Nanobody mutations on the strand-and-loop face of YbeY

The binder covers a face of the target where exposed β-strands run beside a helix and several loops, mixing greasy and aromatic side chains with a few charged ones. The target is YbeY from Chloroflexota, an endoribonuclease whose bacterial relatives help mature ribosomal RNA. The sequence used here may be a single domain.

Target, YbeY: MNDIFISIDPEFNTSIKKKNLRNCIVSSINHGALDDYDESISLSITSNKKLEELNYNFLGKKEPTDVLAFPFNNNWKEGKVTDINTANNENLKYLGDIFISFPKIIEQAKTHKTGIELELNIILAHGVLHLLGYDHKNKIMKQKMIIKTVDIIKHLKLDHIKAKLSLEGRNG

Starting binder, a nanobody: EVQLVESGGGLVQAGGSLRLFCAASGFTFDFYRSAWLRQAPGKRREWVALITPLGNTLYADSVKDRFTISRDNAKNTVSLQMNSLKPEDTAIYFCARQPRGVLSLWGQGTQVTVSS

The predicted pose of the binder on its target:
């Protein structure tokens, strides 16, 4: 059985239920993974300060961000395992780590008029899809991620129509 | 300068225990995924244990329930407690920071030899 590790900084603990985060992760994996999935995953809900430190240490950017996703390996590309033999011989089954700034989610929920619950689920789904090798470098890839995210939100019985409209408008 | 130095290896009889240590200079472990890997003669380097930035631990099936990875932020060390050692645990053991990630860092390794 694969493990879903979830940590919520104590200052945010009363605002967020781990069960809801686990449900989002499971739904994101089920919609995003096109091959058999048996890997553990880690999620941290934390501060702007932590995300800024991570962003600087790993990407050289001295600024906070809403989510960072760190794949454990390069085995996943657009939901598929790219080297079956290497993946089958891997003796540690780990997808990677996701860090989310809750203060940034609060800010973005106001900006996008999504509310905190919907915004958090959108961003978490986005993080899981990144670990599964999805990207938004171009318009086609971005649309694919939007479709996957909306399907996840619909499965979670959240407002997928609002999610779709909001995500399509974040083009800039 | 950023460095990792492993210690604690040696010769031990089957059924025995060893504790390996990995000391860091130039950074602190608490931001990074840290791991122990090992390489037996003629074999590929394999994962042994992983500790996530949040302190969650994962183990290879071959060492599960026998080995324990831990992190001591006060001493800036990562350690591996190895119990019930078997001859197949004989290998050079490597400490690694953020293996397969950006800014990967590896130690030079410490030899563990388990005799029958």
């Amino acid at each position: 059985m694969n493990d879903i590790f979830i940590s919520i900084d104590p200052e945010f603990n009363t605002s967020i239920k781990k069960k809801n985060l686990r449900n989002c992760i499971v739904s994101s994996i089920n919609h995003g993974a096109l091959d058999d999935y048996d890997e553990s995953i880690s999620l941290s809900i934390t501060s702007n300060k932590k995300l800024e430190e991570l962003n600087y240490n790993f990407l050289g950017k001295k600024e906070p961000t809403d989510v960072l996703a760190f794949p454990f390996n390069n085995n996943w590309k657009e939901g598929k395992v790219t080297d079956i033999n290497t993946a089958n011989n891997e003796n540690l089954k780990y997808l990677g780590d996701i860090f989310i700034s809750f203060p940034k989610i609060i800010e973005q929920a106001k900006t996008h008029k999504t509310g905190i619950e919907l915004e958090l689920n959108i961003i978490l789904a986005h993080g899981v899809l990144h670990l599964l090798g999805y990207d938004h470098k171009n318009k086609i890839m971005k649309q694919k991620m939007i479709i996957k995210t909306v399907d996840i939100i619909k499965h979670l019985k959240l407002d997928h129509i609002k999610a779709k409209l909001s995500l399509e408008g974040r083009n800039g | 300068e950023v460095q990792l130095v492993e210690s604690g290896g040696g010769l031990v009889q089957a059924g025995g225990s060893l504790r390996l240590f990995c000391a860091a200079s130039g950074f602190t472990f608490d931001f990074y995924r840290s791991a122990w890997l090992r390489q037996a003669p003629g074999k590929r380097r394999e994962w042994v244990a992983l500790i996530t930035p949040l302190g969650n631990t994962l183990y290879a099936d071959s060492v599960k329930d026998r080995f324990t990875i831990s992190r001591d932020n006060a001493k800036n060390t990562v350690s591996l407690q190895m119990n019930s050692l078997k001859p197949e645990d004989t290998a050079i053991y490597f400490c690694a920071r953020q293996p397969r990630g950006v800014l990967s860092l590896w130690g030079q390794g410490t030899q563990v030899t388990v005799s029958s």

These structures and binding outcomes all come from computation; none of them has been measured. Binder residues are numbered sequentially along the chain, not by an antibody scheme.

In the starting model, CDR1 residue R33 forms a salt bridge with target D97, hydrogen-bonds to the backbone of F70 and lies against F72. CDR2 covers the strands: L50 meets F72, L92 and Y94, P53 meets F99, L54 meets S44, and N56 and L58 reach F5. In CDR3, R100 pairs with E90. Framework residue W47 sits over F72, N91 and L92. This design is the first baseline.

The first mutant combines Y32→K in CDR1 with L54→I and L58→F in CDR2. Against the baseline, it is predicted to lose heavily on affinity. Before the change, Y32 touches target F58, L54 touches S44, and L58 sits between F5 and Y94. The mutant's predicted placement is too uncertain to read new contacts from, so the loss cannot be pinned on any one mutation. The baseline stays.

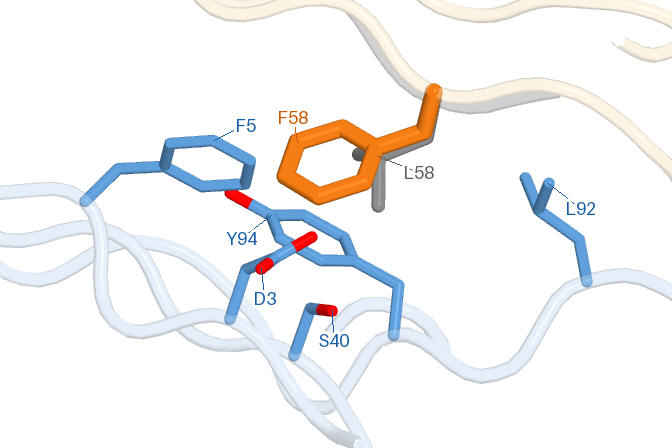
L58→F laid onto the earlier design's pose, with the old side chain in gray, the new one in orange and target residues D3, F5, S40, L92 and Y94 in blue. Each close-up shows one of several predicted models, with close polar atoms joined by dashes; the description keeps to bonds found in a majority of the models.

Next come D30→E in CDR1 and P53→I in CDR2. Given this pair, the model expects improved binding. I53 keeps P53's contact with target F99 and adds F58, while E30, like D30 before it, has no firm partner. F31 loses its contact with E53. The larger greasy side chain at 53 may account for the gain, though the two mutations are not separated. Both carry forward into the baseline.

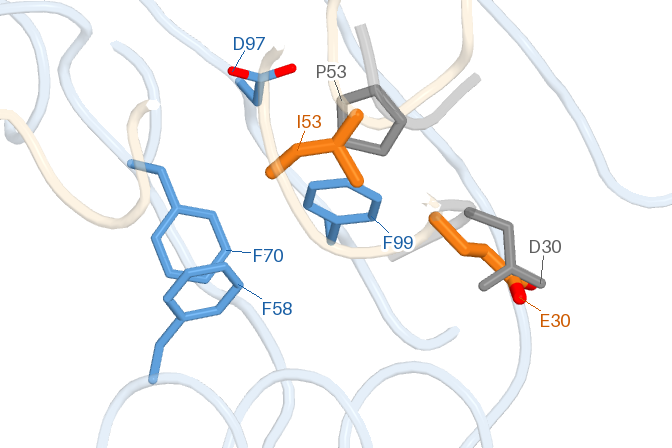
P53→I and D30→E, with target residues F58, F70, D97 and F99.

The next mutant has Y32→P in CDR1 and R100→H in CDR3. With both installed, the binder is predicted to prove roughly equivalent to the baseline. Y32 and R100 both rest on target F58 beforehand; P32 and H100 only graze it, with H100 also near N57. Meanwhile I53 gains contact with F70 and D97, which may offset what is lost. Neither mutation is kept.

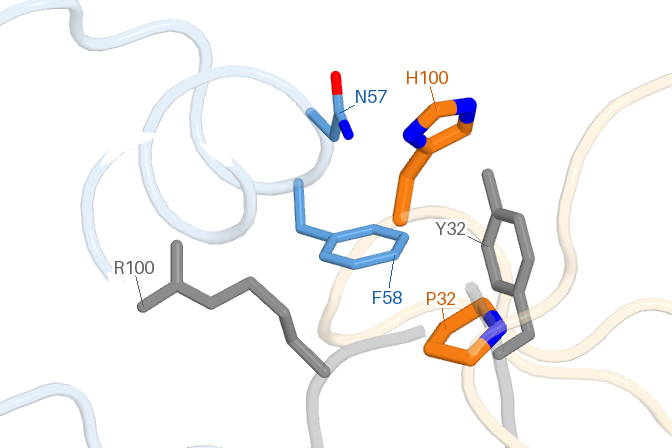
R100→H and Y32→P, with the old binder laid onto the new pose and target residues N57 and F58 drawn.

L50→Q in CDR2 is then paired with V102→N in CDR3. Against the baseline, this mutant is predicted to lose badly on affinity. L50 fills a greasy spot between target F72, L92 and Y94, whereas V102 has only slight contact with N74. The mutant has no reliable predicted placement, but a polar glutamine is probably a poor match for those neighbours. The baseline is unchanged.

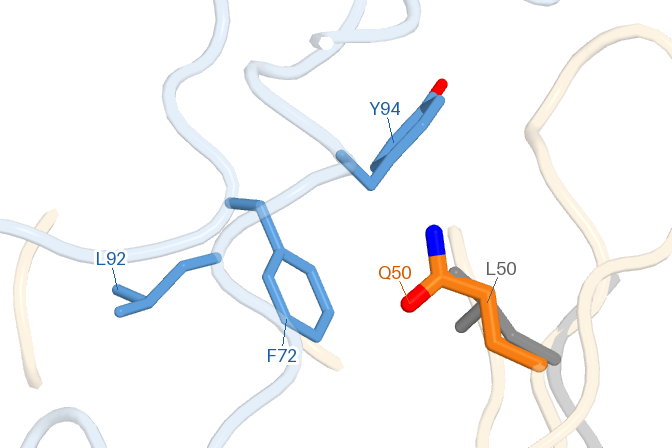
L50→Q, with target residues F72, L92 and Y94.

R33→K in CDR1 joins L58→Y in CDR2. Given these mutations, the model expects much diminished binding. R33 pairs with target D97, hydrogen-bonds to the backbone of F70 and P71, and lies on F72; L58 touches F5 and Y94. Lysine keeps the positive charge but lacks arginine's broad, flat end, which may matter beside F72. With no dependable pose for the mutant, the share owed to L58→Y stays unknown. Neither is retained.

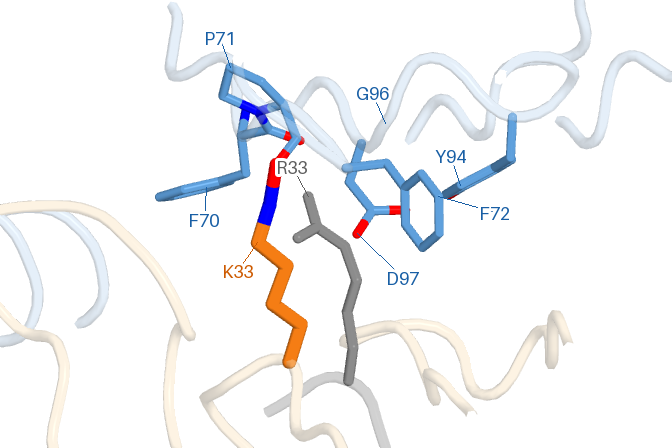
R33→K, with target residues F70, P71, F72, Y94, G96 and D97.

Position 33 changes again in a mutant carrying R33→E, with Q98→F and G101→L in CDR3. With these installed, the binder is predicted to prove far inferior. E33 still touches target F72 but now sets a negative charge near D97, a likely source of repulsion. F98 also stays on F72 but loses the hydrogen bond that Q98's side chain makes to its backbone. L101 gains F58 and F31 gains L54 and N57, yet these contacts do not rescue the prediction. The baseline stands.

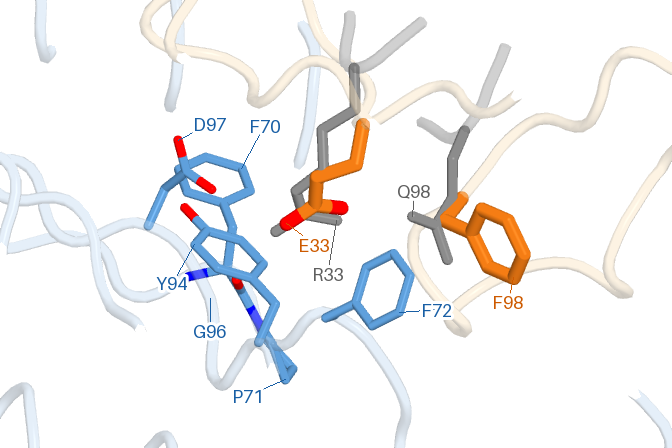
R33→E and Q98→F, with target residues F70, P71, F72, Y94, G96 and D97.

Two CDR2 mutations follow, L54→I and N56→S. Against the baseline, the mutant is predicted to about tie on affinity. I54 keeps target F99 and exchanges S44 for F5 and S42, while S56 stays on F5 as N56 does. Both replacements are modest in size and preserve much of the local contact, which fits the small effect. They are not carried forward.

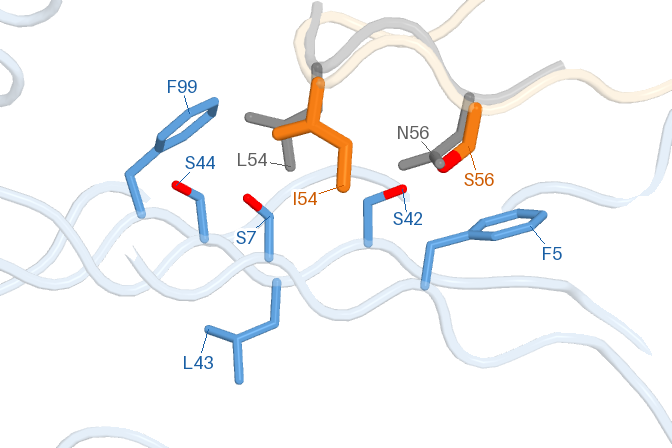
L54→I and N56→S, with target residues F5, S7, S42, L43, S44 and F99.

T52→M and L54→Y also fall in CDR2. Given this pair, the model expects much weaker binding. In the baseline, T52 touches target Y94 and L54 touches S44 and F99. Both new side chains are larger, so crowding is possible, but the mutant's placement is too unsure to show it. The baseline remains.

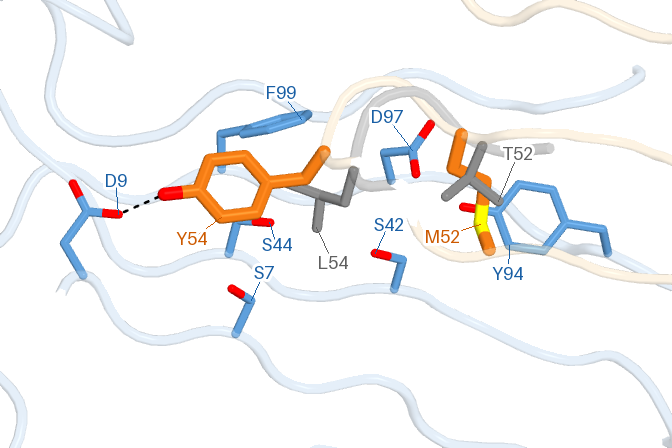
L54→Y and T52→M, with target residues S7, D9, S42, S44, Y94, D97 and F99.

F31→H in CDR1 comes with N56→M in CDR2. With both installed, the binder is predicted to prove much inferior. F31 makes light contact along the target helix, from K50 to F58, and N56 rests on F5. No trustworthy interface emerges for the mutant, so the contacts do not say which mutation matters more. Neither is kept.

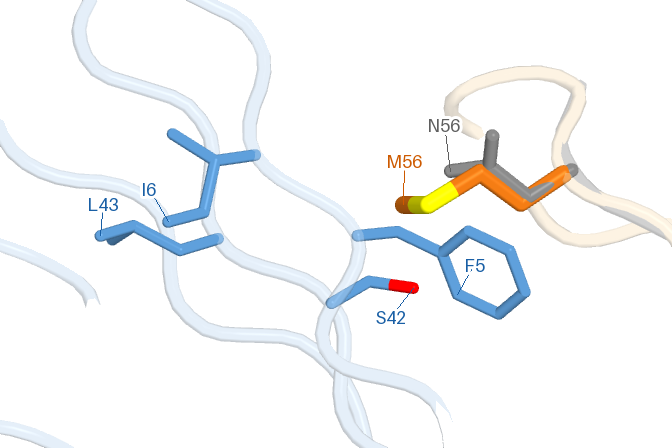
N56→M laid onto the earlier design's pose, with target residues F5, I6, S42 and L43.

R33→F in CDR1 is now tried with L54→V in CDR2. Against the baseline, this mutant is predicted to win on affinity by a wide margin. F33 gives up R33's salt bridge and hydrogen bonds but touches target F70, P71, F72, Y94, G96 and D97. V54 reaches S42, S44, D97 and F99, and its backbone hydrogen-bonds to D97. E30 also gains a salt bridge with K50, although E53 lies close by with a like charge. Aromatic contact at 33 probably suits this greasy patch, but the pair shares the credit. Both mutations join the baseline.

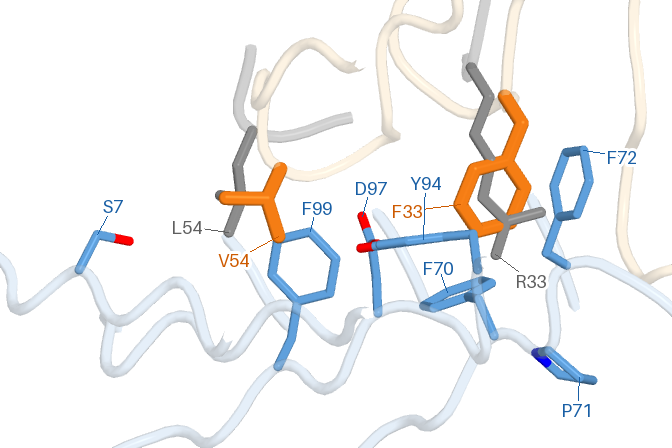
R33→F and L54→V, with target residues S7, F70, P71, F72, Y94, D97 and F99.

The next mutant carries N56→S in CDR2 and P99→D and L103→F in CDR3. Given these three, the model expects improved binding. S56 keeps N56's contact with target F5 and hydrogen bond to S42, and position 99 has no steady contact before or after. F103 newly reaches F72, where L103 touches nothing firmly. That added aromatic contact is a plausible reason, though not an isolated one. All three enter the baseline.

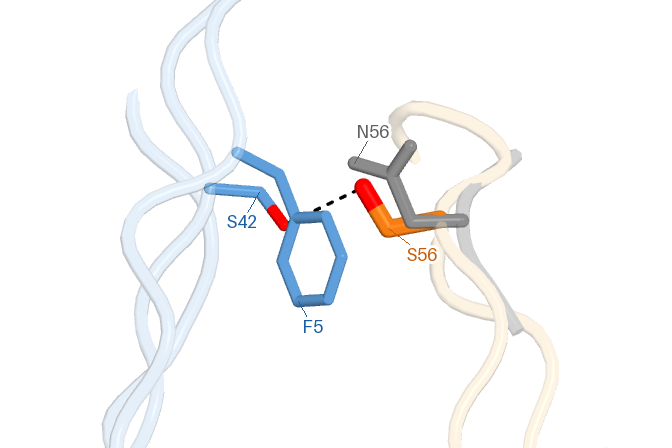
N56→S, with target residues F5 and S42.

V54→Q and S56→Y change neighbouring parts of CDR2. With both installed, the binder is predicted to prove far inferior. Q54 hydrogen-bonds to target S42 and keeps S44, D97 and F99, including the backbone bond to D97. Y56 touches F5 and S42 but loses S56's hydrogen bond, and T52 loses one to D97. These modest changes do not fully explain so large a drop. The baseline holds.

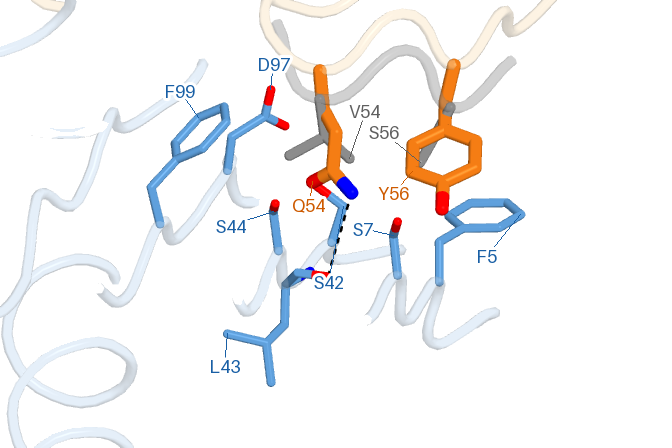
V54→Q and S56→Y, with target residues F5, S7, S42, L43, S44, D97 and F99.

F31→L in CDR1 is combined with G101→E in CDR3. Against the baseline, the mutant is predicted to lose heavily on affinity. F31 lies on E53, L54 and N57 of the target helix, while G101 only brushes F72, N73 and N74. Leucine lacks the aromatic ring, which may weaken the helix contact, but the mutant's pose is too uncertain to confirm this or to judge E101. Neither mutation stays.

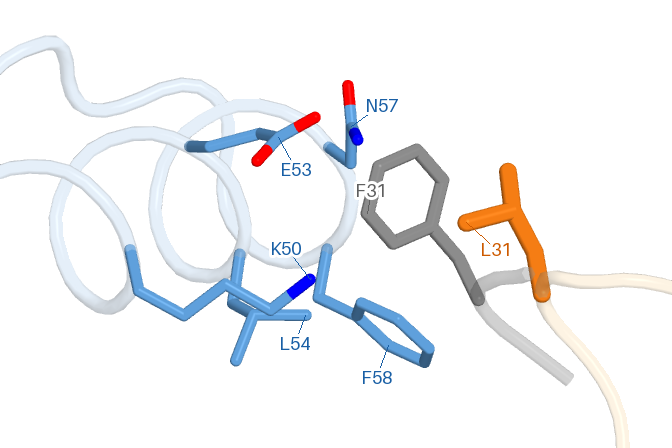
F31→L, with target residues K50, E53, L54, N57 and F58.

V54→Y and S56→W return to CDR2. Given this pair, the model expects much diminished binding. Y54 gains contact and a hydrogen bond with target S7 and keeps S44, F99 and the backbone bond to D97, but leaves S42. W56 covers F5 and S42 without S56's hydrogen bond, and F33 loses P71. The added bulk may disturb the fit around it. The baseline is kept.

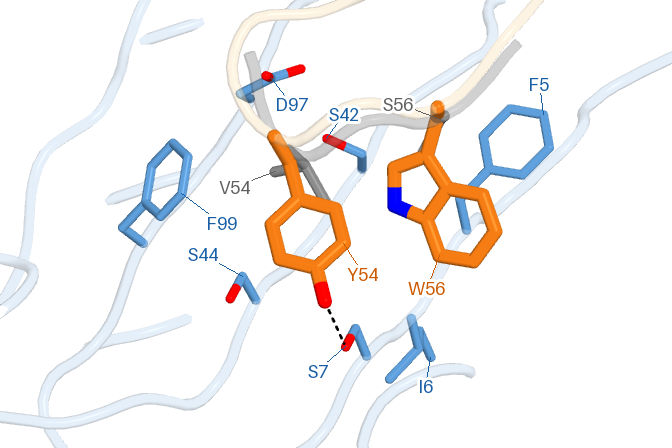
V54→Y and S56→W, with target residues F5, I6, S7, S42, S44, D97 and F99.

F33→G in CDR1, L50→I in CDR2 and F103→L in CDR3 are tested together. With them installed, the binder is predicted to prove far inferior. G33 has no side chain to cover target F70, P71, F72, Y94 and D97, a likely contributor to the loss. I50 keeps F72 and L92 but not Y94, and L103 loses F72. The E30 salt bridge with K50 disappears too. None of the three is adopted.

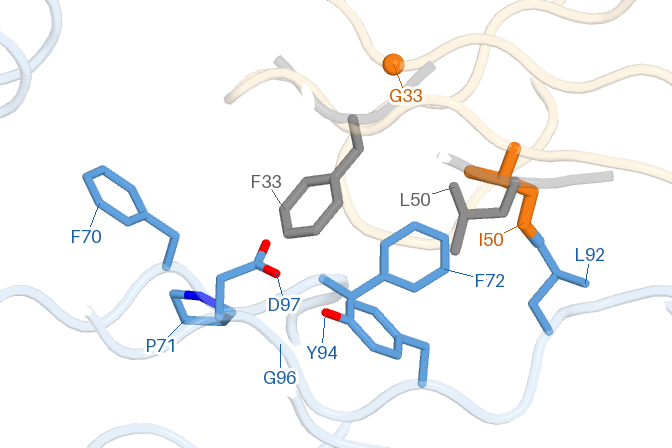
F33→G and L50→I, with target residues F70, P71, F72, L92, Y94, G96 and D97.

The overall best is therefore the baseline carrying D30→E, R33→F, P53→I, L54→V, N56→S, P99→D and L103→F, predicted to bind far better than the starting design.

Final binder: EVQLVESGGGLVQAGGSLRLFCAASGFTFEFYFSAWLRQAPGKRREWVALITIVGSTLYADSVKDRFTISRDNAKNTVSLQMNSLKPEDTAIYFCARQDRGVFSLWGQGTQVTVSS

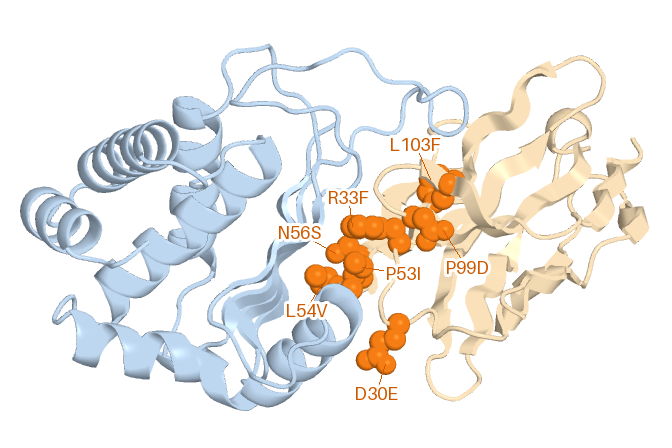
The whole final complex, with the target in pale blue, the binder in pale orange and the side chains that differ from the start as orange spheres.

The predictions favor a binder that places an aromatic side chain at 33 over target F70, P71, F72 and Y94; lysine, glutamate and glycine there all appear in losing mutants. Leucine at 50 and 58 suits the greasy ground around F72, L92, Y94 and F5, and the replacements tried at either position fare badly, always in company. At 53, isoleucine against F99 is favored. At 54, compact greasy residues look safest: valine belongs to the best design, and isoleucine is tolerated in one pair, while tyrosine and glutamine occur only in losing ones. Position 56 favors a small polar residue near F5 and S42, with methionine, tyrosine and tryptophan best avoided. Phenylalanine at 31 is worth keeping along the helix, and at 103 it adds contact with F72. Glutamate at 30 can pair with K50, whereas a negative charge at 33 would face D97. Because the mutations came in groups, these are preferences to test one at a time, not settled rules.